The target was a bacterial DUF2958 domain-containing protein: MDDLIPISLRDSIPTLYQTEDTKDPLCHIKLFTPDSNWTWYVIELFKEDMDTCYGYVQGLENELGYFSLKELRTVKGFLGLAVERDVLFQPTPLSQIRKKYE

The starting design was a 92-residue minibinder: RTQKERYLAQLRVALRAARIGLDRQSKRFAESMSRVMARVLYGLGPGAEADALARETEGLAREVDAVEKPSKDLMRRQMALLKRVIRLVESQ

The site centred on the target's strand residues E63 to S68, together with Y17 and E20 in a loop. It offered aromatic side chains, including F46, Y54 and Y66, among acidic ones such as E44 and E71. The binder faced it with its first two helices. All structures and outcomes were computed rather than measured, with each effect judged by comparing predicted interfaces. Each round edited the reference, meaning the best design up to that point.

Round 1 made the edit R28E in the binder's second helix. The arginine lay against target Y17, E20 and Y54, formed a salt bridge with E44 and hydrogen-bonded to Y66. The variant ranked far worse and could not be placed reliably on the target. Reversing the charge probably replaced attraction with repulsion near the target's two glutamates.

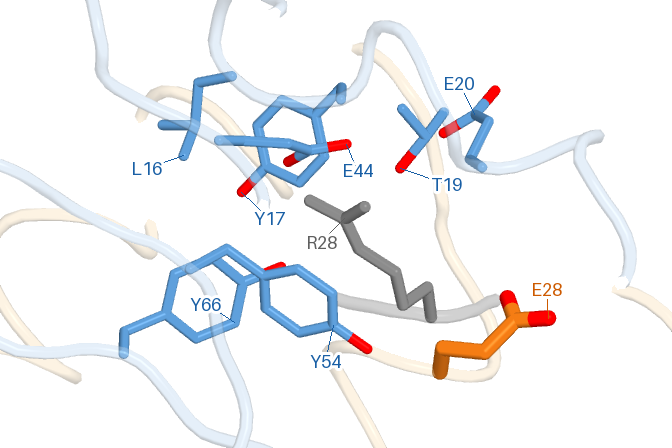
R28E is shown with the old side chain gray, the new one orange and target residues, including E20, E44 and Y66, blue. Throughout, dashed lines are the polar contacts of just the one model drawn; the text goes by what most predictions agree on, which may be fewer bonds.

Round 2 tested V13Y in the first helix, where the valine rested on target Y66, F67 and S68. Predicted affinity was lower. No dependable binding geometry emerged, perhaps because a tyrosine was too large to fit between helix and strand.

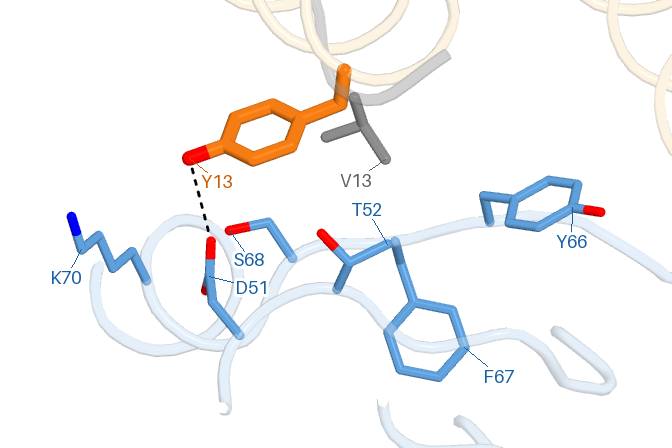
V13Y is shown beside target Y66, F67 and S68.

In round 3, V13H put histidine in place of the same valine against the target strand. This was also a poorer predicted binder, with an uncertain placement. Both results suggested that the position suited a compact nonpolar side chain better than a ring with polar atoms.

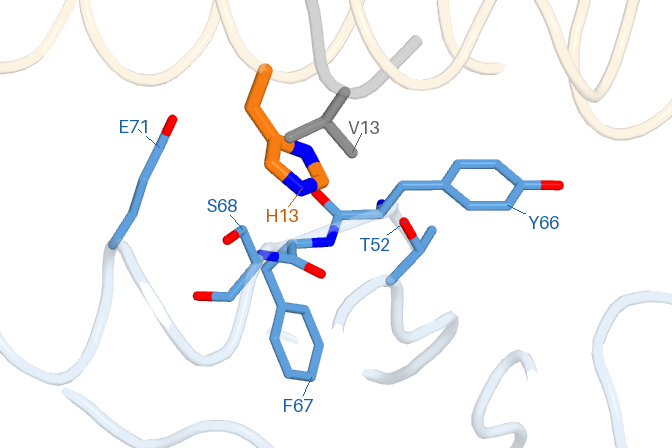
V13H appears with target T52, Y66, F67 and S68.

Round 4 introduced R28I, exchanging the arginine that paired with target E44 for a branched hydrocarbon. The modelled interaction became much weaker, and the new contacts could not be assigned with confidence. Isoleucine presumably could not make up for the lost salt bridge and hydrogen bond.

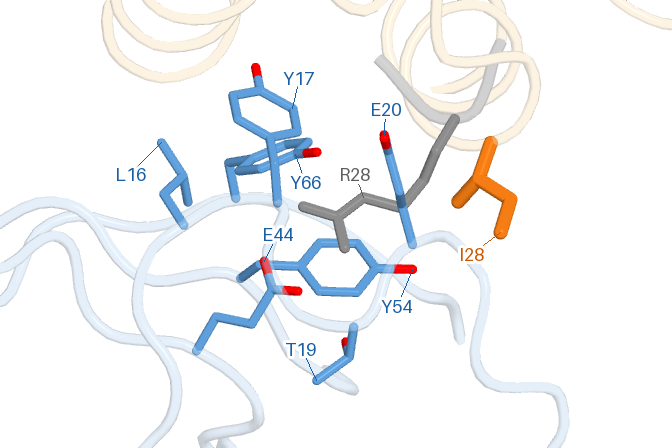
R28I is drawn among target Y17, E20, E44 and Y54.

Round 5 tried R28W, offering a large ring where the arginine met the target's tyrosines. It ranked far worse, with no trustworthy arrangement of the complex. Aromatic surface was apparently no substitute for a flexible chain with a charged tip. The starting design remained the reference.

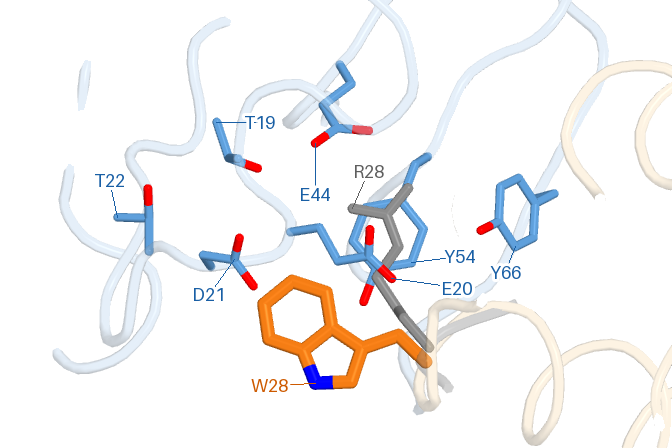
R28W is laid onto the earlier design's pose, near target E20, E44, Y54 and Y66.

Round 6 made S32Y in the second helix, where the small serine touched target Y66. Predicted affinity was much higher, and the variant became the reference. The tyrosine covered target G65 as well as Y66. Glycine leaves its backbone accessible, so the ring probably found a flat surface that serine was too short to cover.

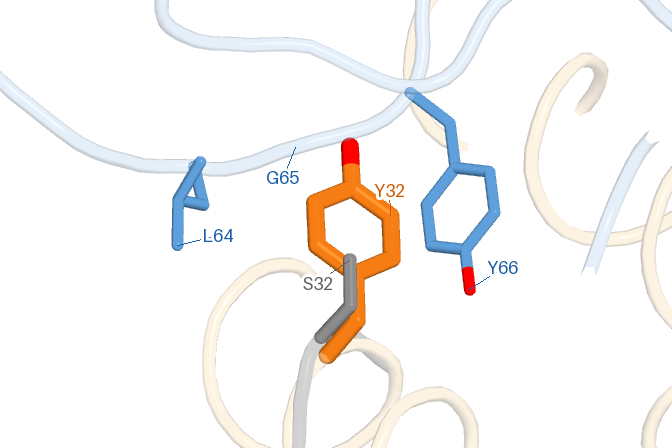
S32Y is shown against target L64, G65 and Y66.

Round 7 tested R1K at the binder's N-terminus, where the arginine only grazed target T74. The ranking was essentially unchanged, and the edit was not kept. The lysine contacted target T74 and formed a salt bridge with E71, but such pairing at a chain end may be worth little.

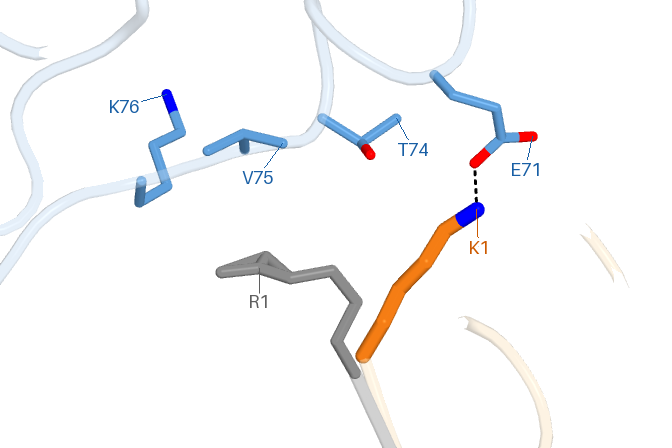
R1K appears near target E71, T74 and V75.

In round 8, I20W enlarged a first-helix residue that nestled against target Y17 and F46. The result was a far poorer predicted binder. The tryptophan kept both partners and added packing and a hydrogen bond with target E48, while binder V13 lost contact with target S68. The bulk may have disturbed the seating of the helix, although the contacts alone did not explain so large a decline.

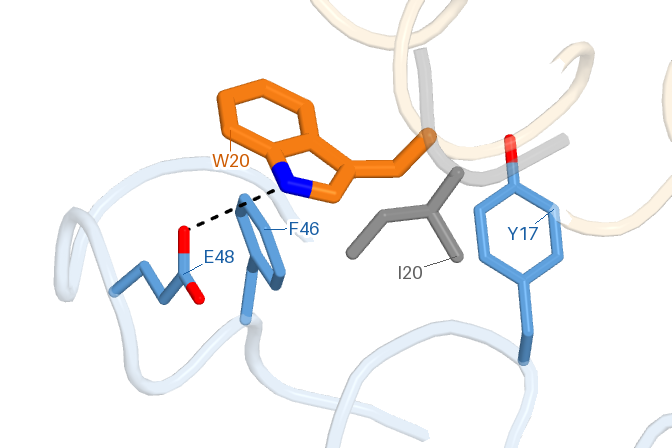
I20W is drawn with target Y17, F46 and E48.

Round 9 made R28K, retaining the positive charge of the arginine that reached target E44 and Y66. The modelled interaction weakened. The lysine merely brushed target E20. Binder I20 shifted from target Y17 toward L16 and T52, and binder R19 lost a salt bridge with target E48. Charge alone seemed insufficient, probably because arginine's flat guanidinium group can both lie against rings and donate hydrogen bonds in several directions.

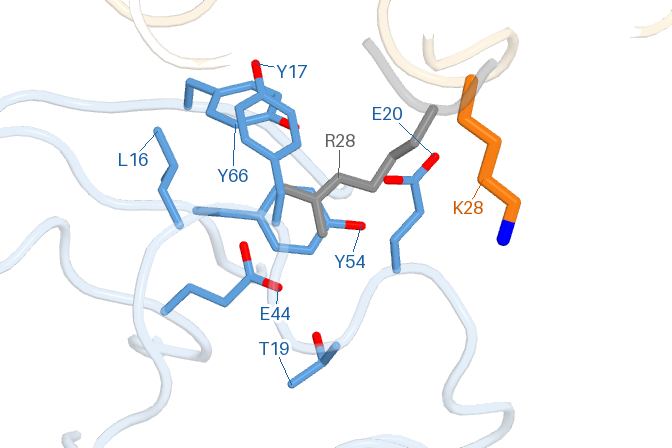
R28K is shown among target E20, E44, Y54 and Y66.

Round 10 tried R1M, replacing the terminal arginine that lightly touched target T74. The variant ranked worse. Methionine made the same faint contact, while binder V13 lost target S68 and binder R28 gained a backbone hydrogen bond to target E20. Since lysine had been tolerated, losing a positive charge near target E71 may have mattered, but the contacts gave no clear explanation.

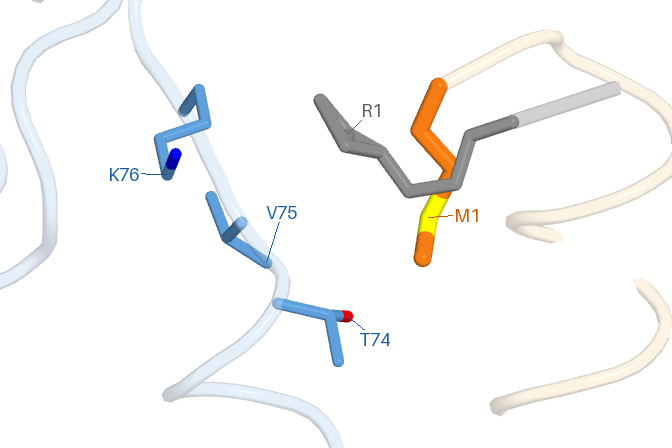
R1M appears beside target T74, V75 and K76.

Round 11 introduced F29A in the second helix, removing a ring that lay on target Y17 and Y66. Predicted affinity was higher, and the edit joined S32Y in the reference. Alanine still touched target Y17. Binder I20 gained target L16 and T52, and binder R28 gained a backbone hydrogen bond to target E20. In exchange, binder R19 lost its salt bridge to target E48, and binder R24 its hydrogen bond to the target Y17 backbone. The smaller residue may have relieved crowding and let its neighbours settle.

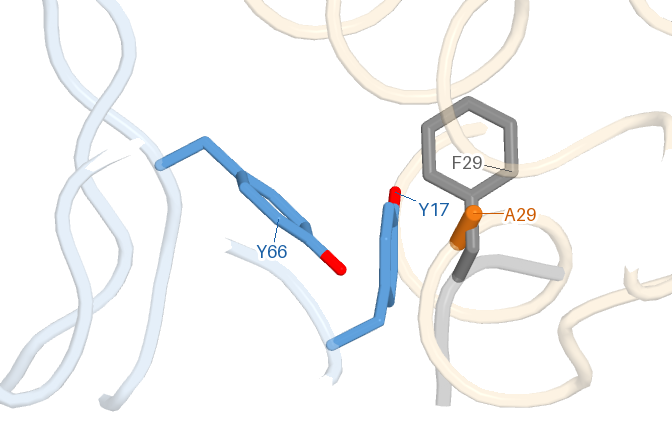
F29A is drawn beside target Y17 and Y66.

Round 12 tested R16N in the first helix, where the arginine now made only marginal contact with target D49 and T52. The modelled interaction held steady, so the reference stayed. Asparagine hydrogen-bonded to target T52, perhaps gaining little over the bonds both groups could make with water.

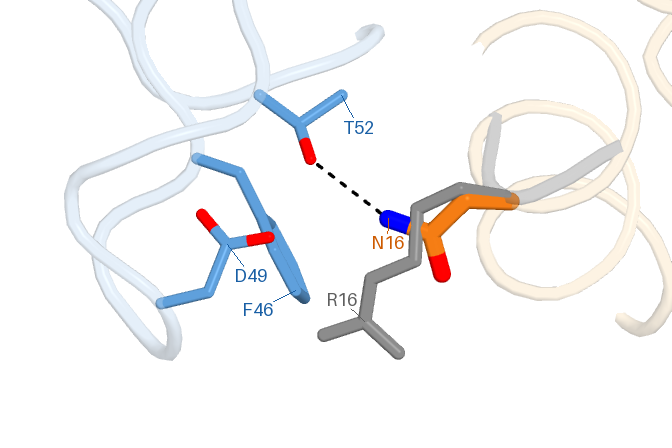
R16N is shown with target F46, D49 and T52.

In round 13, R28L replaced an arginine that engaged target Y17, E20, E44, Y54 and Y66. The variant was a poorer predicted binder. Leucine retained only packing against target E20, consistent with a need for arginine's reach and polar tip.

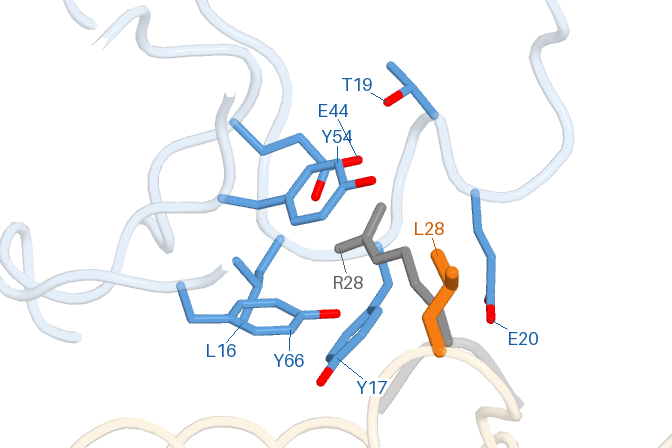
R28L appears among target Y17, E20, E44, Y54 and Y66.

Round 14 made R35T in the second helix, where the arginine formed a salt bridge with target E63 and a hydrogen bond to the L64 backbone. Predicted affinity stayed about the same, and the edit was set aside. Threonine had no persistent target contact, suggesting that the arginine's bonds contributed little overall.

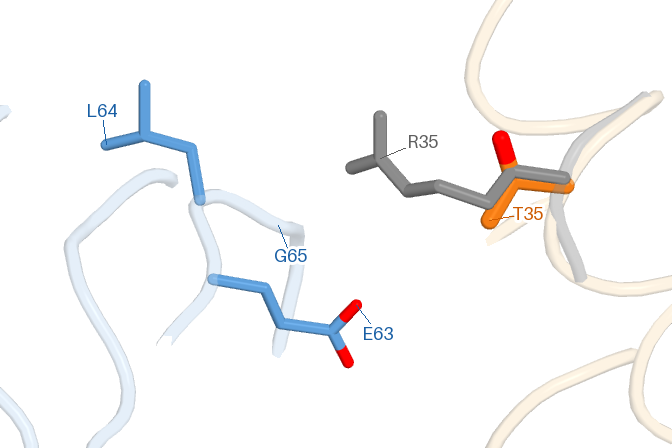
R35T is drawn near target E63, L64 and G65.

Round 15 tried Y32F, removing the hydroxyl from the binder ring that covered target G65 and Y66. It ranked about level with the reference, which kept its tyrosine. Phenylalanine preserved both contacts, pointing to the ring as the likely source of the gain in round 6.

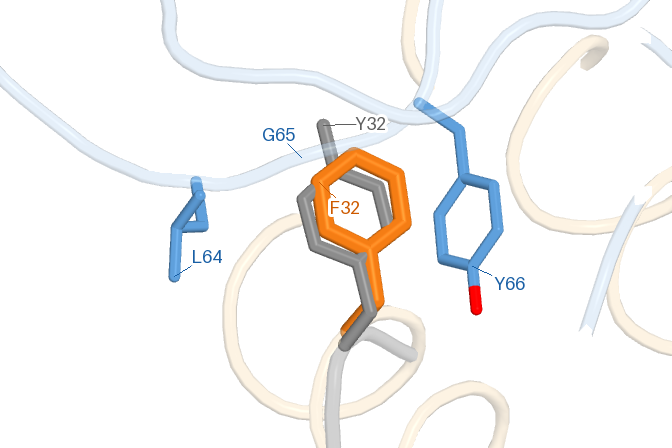
Y32F is shown against target L64, G65 and Y66.

Round 16 introduced R16H at the arginine that skimmed target D49 and T52. Predicted affinity hardly moved, and the edit was not retained. Histidine hydrogen-bonded to both residues and leaned on T52, while binder I20 lost its own contact with that threonine. As with asparagine, added polar contacts here seemed to bring no net benefit.

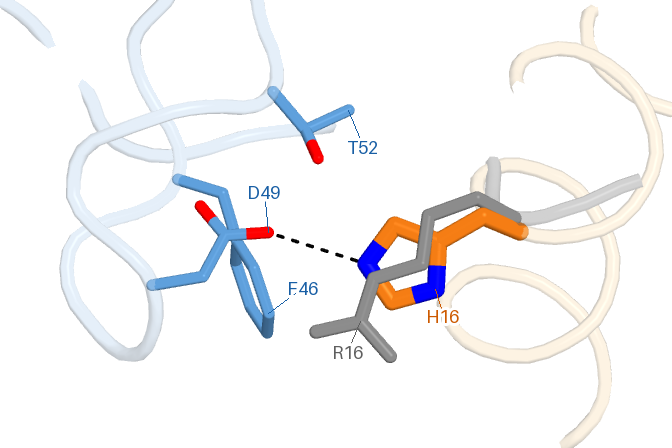
R16H appears with target F46, D49 and T52.

Round 17 tested R35E, reversing the charge of the arginine bonded to target E63 and L64. The ranking was much the same, and the reference stood. Glutamate found no lasting partner on the target and could presumably turn toward solvent, avoiding repulsion.

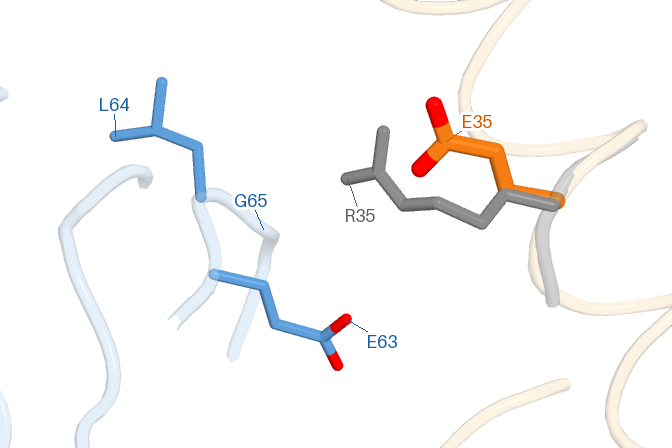
R35E is drawn beside target E63, L64 and G65.

The best design carried S32Y and F29A, ranked far better than the start and had a confidently predicted interface: RTQKERYLAQLRVALRAARIGLDRQSKRAAEYMSRVMARVLYGLGPGAEADALARETEGLAREVDAVEKPSKDLMRRQMALLKRVIRLVESQ

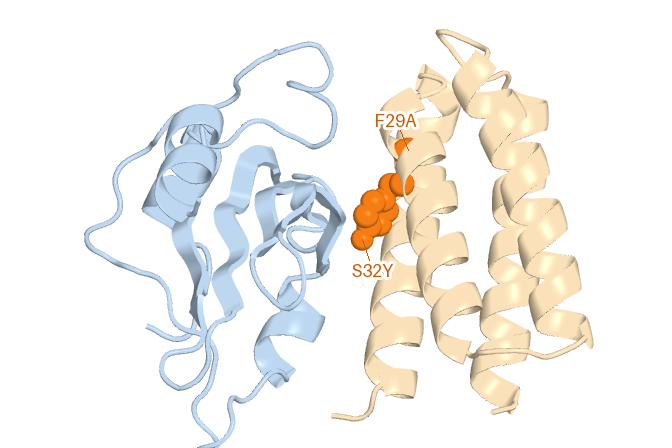
The whole final complex is shown with the target pale blue, the binder pale orange and the side chains changed by F29A and S32Y as orange spheres.

Against this target, the predictions favored arginine at binder position 28, reaching target E44 among the tyrosines. Every replacement tried there ranked worse, even lysine. They also favored an aromatic ring, tyrosine or phenylalanine, at position 32 over target G65 and Y66, and a small residue at position 29 beside target Y17. On the first helix, the preferred side chains were compact and aliphatic, with valine at 13 against the target strand and isoleucine at 20 against target Y17 and F46. Larger rings were best avoided at both. A positive residue appeared preferable at binder position 1, whereas positions 16 and 35 tolerated the polar replacements tried, gaining or losing hydrogen bonds with little change in predicted affinity.